Antibody variants against a Paenibacillaceae carrier domain-containing protein

Our target was a carrier domain-containing protein from Paenibacillaceae: MKPIMETVKETLSAYLSIKPEEIGDEDRLYESLGIDSAAIVSLLLELEQACGVAFDLEELTPEHLASVRSLSLTIQALKDDE

We started from this antibody Fv: VH: QVQLQESGPGLVKPSETLSLTCTVSGFTSEVYNVHWVRQAPGKGLEWLGVIYYGDLSGYNTPFTSRLTISVDTSKNQFSLKLSSVTAADTAVYYCARIESGSLPHWGQGTLVTVSS VL: EIVLTQSPDFQSVTPKEKVTITCRASQSISSRLHWYQQKPDQSPKLLIKHASTLESGIPSRFSGSGSGTDFTLTINSLEAEDAATYYCQQSLGFTWTFGQGTKLEIK

Structure prediction before any mutation:
């Protein structure tokens, strides 16, 4: 079983054209990685495919989407709901 | 047959680190999610944090600087460390297993008293 | 942080009566609210998950309802063994929170 954070970093790596090793656990999606509100929707769609989850965009808050760690925790919680 | 059991010292001195272990037994499959919750005497329940598979942890905001939750999956053993404790940290500490956002499985709890 | 406010804080009730406990969330949490019962010196026990789904092994006199911000736990025909403190808990927010608790005593 592959840790969710590894999959998140690989998806971000492909999206941002940087290496996964350059992505820190605490990196902020907007302020550090430059992922704005338009880009976040596209990224979430890619993560749904990569992680096998379905996001409910109405339930996501800024805290869920703040950092690599918080996004990873959010995805893990969705997998627990299955 | 799922069982969770907290263990650790009953008494911790102020400013020291509180260390607890949660041992999970009675499984035929792996358990990789544990939440920690505490309850001060006569008070309500307070969520402390969670750990998932791959050592992915998240903490309640007031505890982010003092709390570490970890796991040794080879032993089905979860640990909680809370640094710089005060009397306000006196509580019964529980570990619990998540299912679909709720906590159906709880340990019996262990009382930790912070006193000189 | 999502604050959960329960009402009432305390209630003394007669056996066989209907009891209603409410939980109000500071923002919408859809149906991600769960109810627990805690008796003195015991661990919390899950009663209701996802606002209205009864946990296995819990008596049918317990029911839950609501979505969004207003939730209700109902005990139809209260029994003496239902004397306990009841907590709601939300799982939508990044940080999970519990309500302050509602203590029920039986006359």
């Amino acid at each position: 079983m592959k840790p969710i954070m590894e999959t998140v970093k690989e998806t971000l790596s492909a999206y941002l054209s940087i290496k996964p090793e350059e992505i820190g656990d605490e990196d902020r999606l907007y302020e550090s990685l430059g992922i704005d509100s338009a880009a976040i929707v596209s990224l979430l769609l890619e993560l749904e495919q990569a992680c096998g989850v379905a996001f409910d965009l109405e339930e996501l808050t800024p805290e869920h989407l703040a950092s690599v760690r918080s996004l990873s925790l959010t995805i893990q919680a969705l997998k627990d709901d299955e | 047959q799922v069982q969770l059991q907290e263990s650790g010292p009953g008494l911790v001195k102020p400013s020291e680190t509180l260390s607890l272990t949660c041992t999970v037994s009675g499984f035929t499959s792996e358990v990789y999610n544990v939440h920690w919750v505490r309850q001060a005497p006569g008070k309500g329940l307070e969520w402390l944090g969670v750990i998932y598979y791959g050592d992915l942890s998240g903490y309640n905001t007031p505890f982010t600087s003092r709390l570490t939750i970890s796991v040794d999956t080879s032993k089905n053993q979860f640990s909680l460390k809370l640094s710089s404790v005060t009397a306000a940290d006196t509580a019964v500490y529980y570990c619990a297993r998540i299912e679909s956002g709720s906590l159906p499985h709880w340990g019996q709890g262990t009382l930790v008293t912070v006193s000189s | 942080e999502i604050v959960l406010t329960q009402s009432p804080d305390f209630q003394s009730v007669t056996p066989k009566e209907k009891v209603t406990i409410t939980c109000r969330a500071s923002q919408s949490i859809s149906s991600r609210l769960h109810w627990y019962q805690q008796k003195p010196d015991q661990s919390p026990k899950l009663l209701i998950k996802h606002a209205s789904t009864l946990e296995s092994g819990i008596p049918s006199r317990f029911s839950g309802s609501g979505s969004g911000t207003d939730f209700t736990l109902t005990i139809n025909s209260l029994e003496a063994e239902d004397a306990a403190t009841y907590y709601c808990q939300q799982s939508l927010g990044f940080t999970w929170t519990f309500g302050q608790g509602t203590k029920l005593e039986i006359k």

Every structure and binding effect here was inferred by computation rather than observed.

1. We began with heavy p.Tyr52Ala, in CDR-H2, counting sequentially along each chain. The tyrosine lay against target Leu73, Gln76 and Asp80, and hydrogen-bonded to that aspartate. The replacement was predicted to reduce affinity sharply. No reliable pose emerged, probably because a methyl group could supply neither the ring's packing nor its hydroxyl.

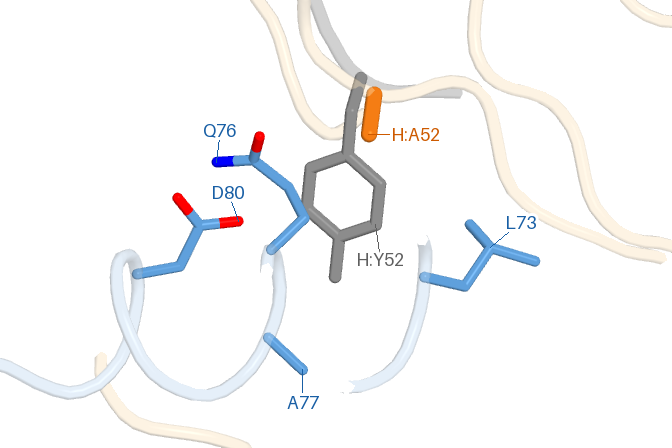
Heavy p.Tyr52Ala, with the old side chain gray, the new one orange, and target Leu73, Gln76, Ala77 and Asp80 blue. Dashes in these pictures mark polar contacts in a single prediction; only those that persist from model to model count as bonds in the text.

2. The next candidate, heavy p.Tyr52Trp, put a larger ring where tyrosine met those helical target residues. Modelled binding seemed far weaker than for the running best. The complex could not be placed with confidence, suggesting that aromatic character was insufficient without tyrosine's shape or hydroxyl.

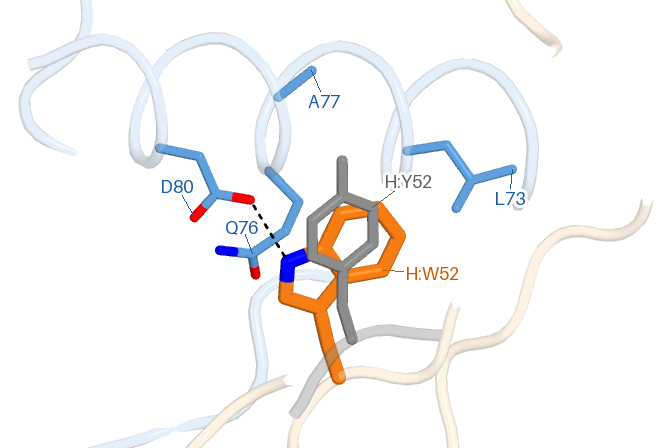
Heavy p.Tyr52Trp beside target Leu73, Gln76, Ala77 and Asp80.

3. In CDR-H3, heavy p.Ser100Arg replaced a serine that only grazed target Asp80 and Asp81. With it in place, the target was predicted to be engaged about as well as by the running best, which we kept. Arginine made a backbone-to-backbone hydrogen bond with target Asp80 but no salt bridge, so its charge apparently went unused.

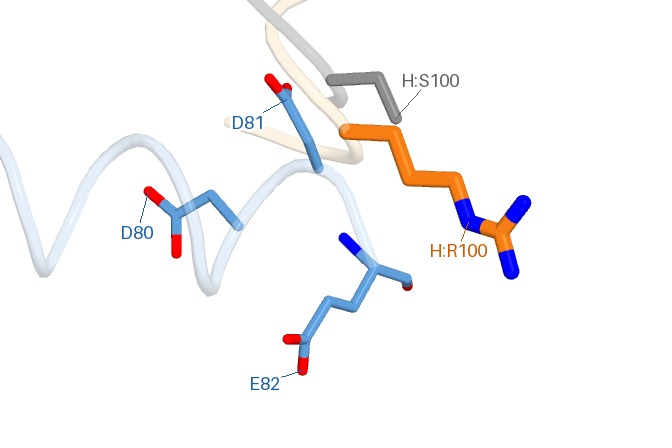
Heavy p.Ser100Arg near target Asp80, Asp81 and Glu82.

4. Heavy p.Tyr52Leu substituted an aliphatic side chain for the ring touching target Leu73, Gln76 and Asp80. In our computational screen, it was predicted to weaken binding greatly. There was no trustworthy pose to inspect, but hydrophobicity alone seemed a poor substitute for tyrosine.

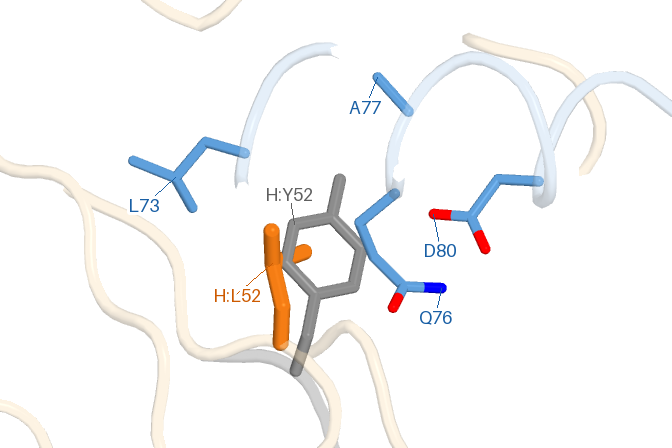
Heavy p.Tyr52Leu laid onto the earlier design's pose, with target Leu73, Gln76, Ala77 and Asp80.

5. Over in CDR-L1, light p.Arg32Gly removed an arginine that formed salt bridges with target Glu59 and Asp81. For the modelled complex, this was a strongly affinity-reducing change. The pose became uncertain, plausibly because glycine offered those acids no positive partner and may also have loosened the loop.

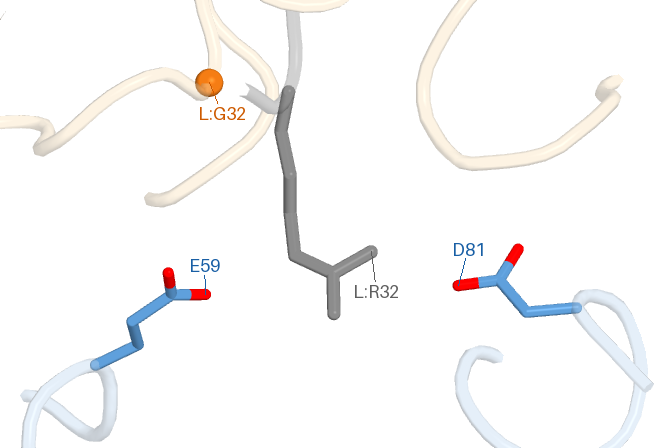
Light p.Arg32Gly with target Glu59 and Asp81.

6. Heavy p.Ser57Thr added a methyl group to a CDR-H2 serine whose backbone hydrogen-bonded to target Arg69. Predicted binding strength was higher than for the running best, and we carried the replacement forward. Threonine kept that bond and added another to the same arginine, perhaps because branching oriented its hydroxyl. Elsewhere, heavy Gly101 gained a backbone-to-backbone hydrogen bond with target Asp80, and light Ser30 settled against target Glu59.

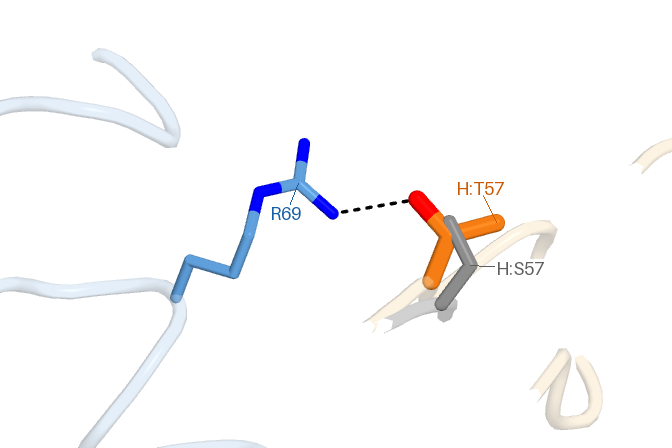
Heavy p.Ser57Thr beside target Arg69.

7. Heavy p.Tyr53Met changed a CDR-H2 tyrosine that hydrogen-bonded to the backbone of target Met1 and rested on target Lys2 and Pro3. This candidate was expected to engage the target less well than the running best. Methionine touched only target Met1, so losing the hydroxyl and flat ring probably loosened the hold on the target's N-terminus.

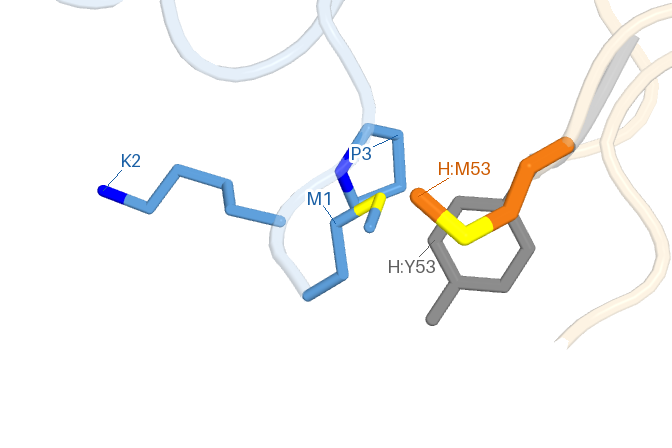
Heavy p.Tyr53Met with target Met1, Lys2 and Pro3.

8. Next came heavy p.Ser100Trp, at a serine that now shared a backbone-to-backbone hydrogen bond with target Asp80. Our screen predicted much weaker binding. No dependable pose was found. Since long, flexible arginine had been tolerated, the likely difficulty was fitting a broad, rigid ring here.

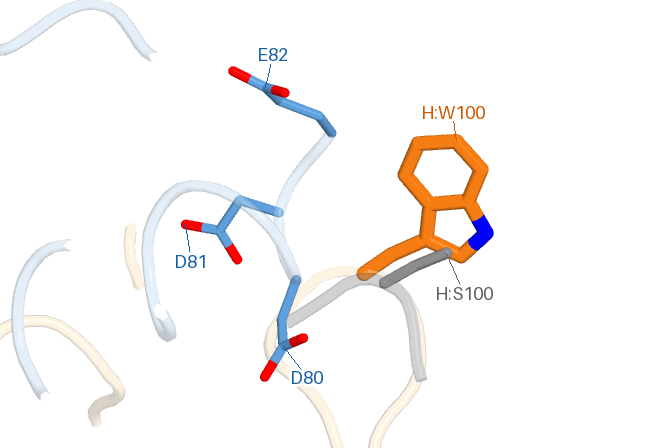
Heavy p.Ser100Trp near target Asp80, Asp81 and Glu82.

9. Light p.Trp96Lys replaced a CDR-L3 tryptophan with no lasting target contact. It was computed to enhance affinity and joined the running best. Lysine made no lasting contact either, while the heavy Gly101 bond to target Asp80 disappeared, as did the packing of light Ser30 and Arg32 against target Glu59. The contacts did not explain the gain.

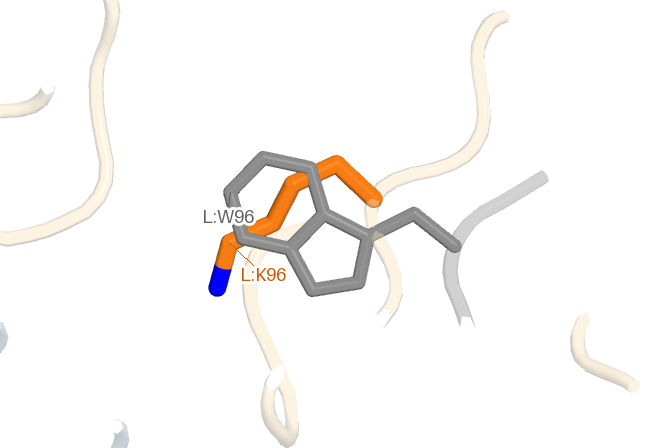
Light p.Trp96Lys, with no target residue close enough to draw.

10. Heavy p.Asp55Gly removed a CDR-H2 side chain that had no stable partner on the target. Modelled binding seemed weaker than for the running best. Glycine had no partner either, so contacts offered no explanation, although it may have made the loop carrying heavy Tyr52 and Tyr53 too flexible.

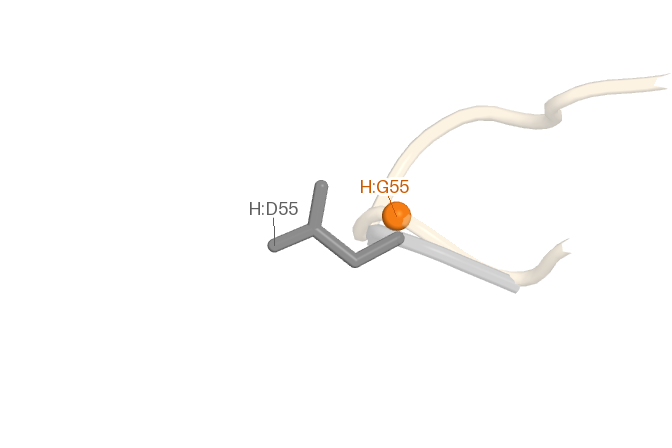
Heavy p.Asp55Gly, with no target residue within drawing range.

11. Heavy p.Gly101Glu introduced an acid where a CDR-H3 glycine brushed target Asp80 and Asp81. With it in place, predicted engagement was poorer than for the running best. Glutamate pressed against target Asp81, bringing negative charges together, and repulsion probably outweighed the added packing.

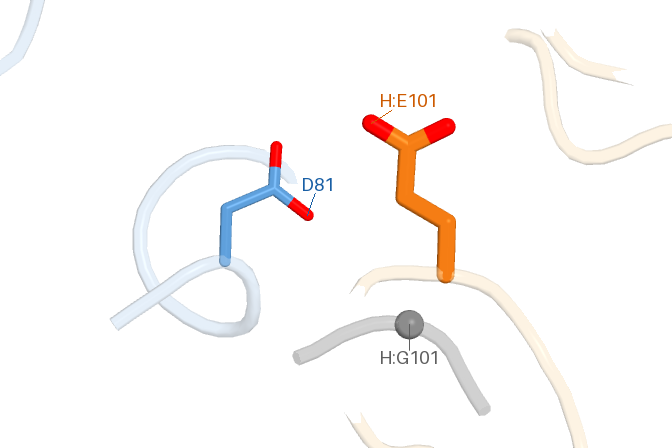
Heavy p.Gly101Glu beside target Asp81.

12. In CDR-H1, heavy p.Val31Ala trimmed a valine resting on target Met1. It was predicted to leave binding essentially unchanged, and valine stayed. Alanine still reached that methionine, suggesting that the extra methyl groups contributed little.

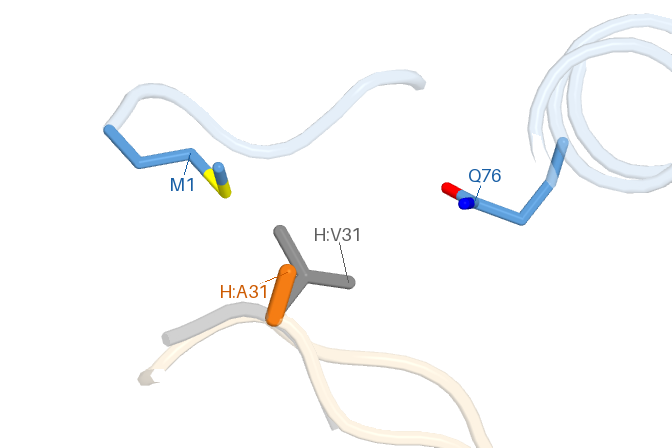
Heavy p.Val31Ala with target Met1 and Gln76.

13. Light p.Phe94Tyr added a hydroxyl to a CDR-L3 ring lying against target Leu73. In the computed complex, this was roughly affinity-neutral and was not retained. Tyrosine preserved the packing, and its hydroxyl apparently found no useful partner.

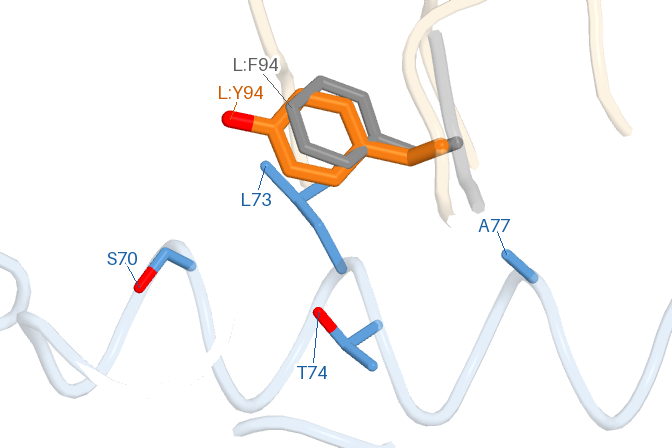
Light p.Phe94Tyr near target Ser70, Leu73, Thr74 and Ala77.

14. Heavy p.Tyr52Val put a short, branched residue where tyrosine spanned target Leu73, Gln76 and Asp80. Predicted binding strength fell far below that of the running best. Valine reached only target Gln76, and heavy Ile98 also lost its packing against target Asp80. Heavy Asn33 gained a hydrogen bond to that aspartate, while heavy Tyr53 and Leu56 picked up target Lys2 and Met5, respectively. These additions apparently could not replace tyrosine's fit and hydroxyl.

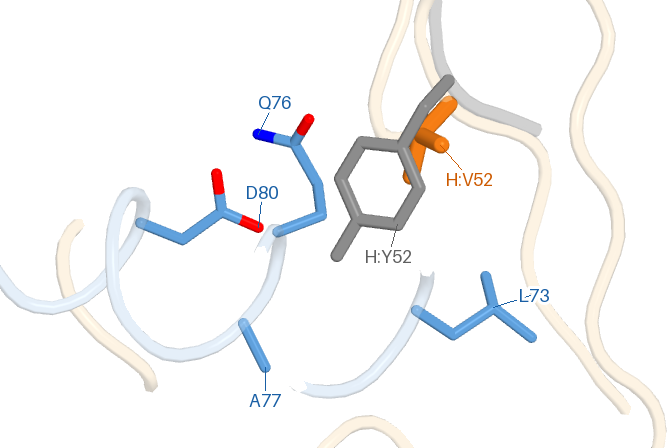
Heavy p.Tyr52Val beside target Leu73, Gln76, Ala77 and Asp80.

15. Heavy p.Ser100Thr altered a serine that by now hydrogen-bonded to the backbones of target Asp80 and Glu82. This candidate was expected to engage the target about as well as the running best, so serine remained. Threonine kept only the backbone-to-backbone bond with target Asp80, suggesting that the other was dispensable.

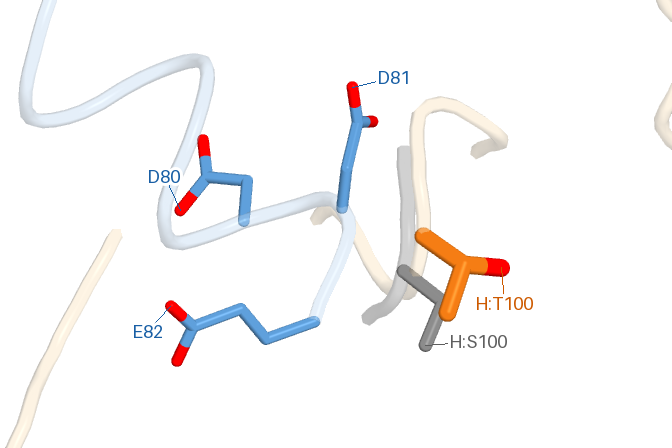
Heavy p.Ser100Thr near target Asp80, Asp81 and Glu82.

16. Heavy p.Pro104Leu exchanged a CDR-H3 proline that made no persistent target contact. In our screen, it was predicted to strengthen binding, and we kept it. Leucine also lacked a persistent contact, but heavy Gly101 regained its backbone bond with target Asp80. Removing proline's constraint may have let the loop sit more favorably.

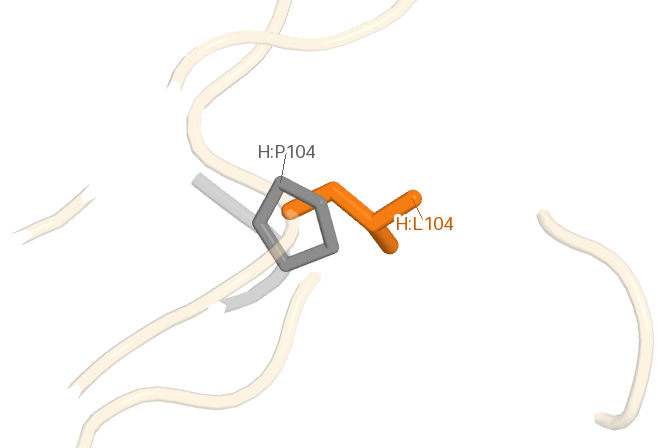
Heavy p.Pro104Leu, with no target residue near enough to show.

The overall best combined heavy p.Ser57Thr, light p.Trp96Lys and heavy p.Pro104Leu. It had a confidently modelled interface and far better predicted binding than the start. Its sequence was: VH: QVQLQESGPGLVKPSETLSLTCTVSGFTSEVYNVHWVRQAPGKGLEWLGVIYYGDLTGYNTPFTSRLTISVDTSKNQFSLKLSSVTAADTAVYYCARIESGSLLHWGQGTLVTVSS VL: EIVLTQSPDFQSVTPKEKVTITCRASQSISSRLHWYQQKPDQSPKLLIKHASTLESGIPSRFSGSGSGTDFTLTINSLEAEDAATYYCQQSLGFTKTFGQGTKLEIK

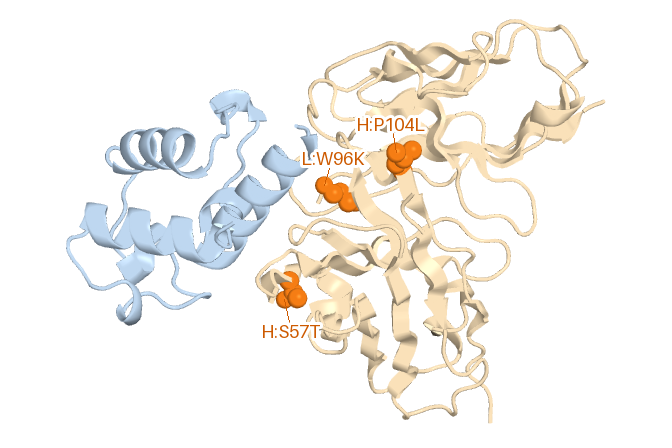
The whole final complex, with the target pale blue, the binder pale orange and side chains differing from the start as orange spheres.

So what did this target want from a binder? The predictions favored tyrosine at heavy 52, with its ring across target Leu73, Gln76 and Asp80 and a hydrogen bond to the aspartate. They also favored arginine at light 32, finally paired with target Asp81, tyrosine at heavy 53 against the target's N-terminus, and threonine at heavy 57 bonding to target Arg69.

Around these, heavy Leu56 and light Phe94 covered target Leu73, heavy Ile98 and Gly101 met target Asp80, light His50 bonded to target Asp81, and light Ser28 and Leu92 contacted target Glu59. There was latitude for valine or alanine at heavy 31, phenylalanine or tyrosine at light 94, and serine, threonine or arginine at heavy 100. Even without steady contacts, lysine at light 96, leucine at heavy 104 and aspartate at heavy 55 were preferred to their tested alternatives.

The predictions argued against giving up heavy Tyr52, heavy Tyr53 or light Arg32, and against glycine at heavy 55, a bulky ring at heavy 100, or a negative charge at heavy 101 facing the target's acidic end.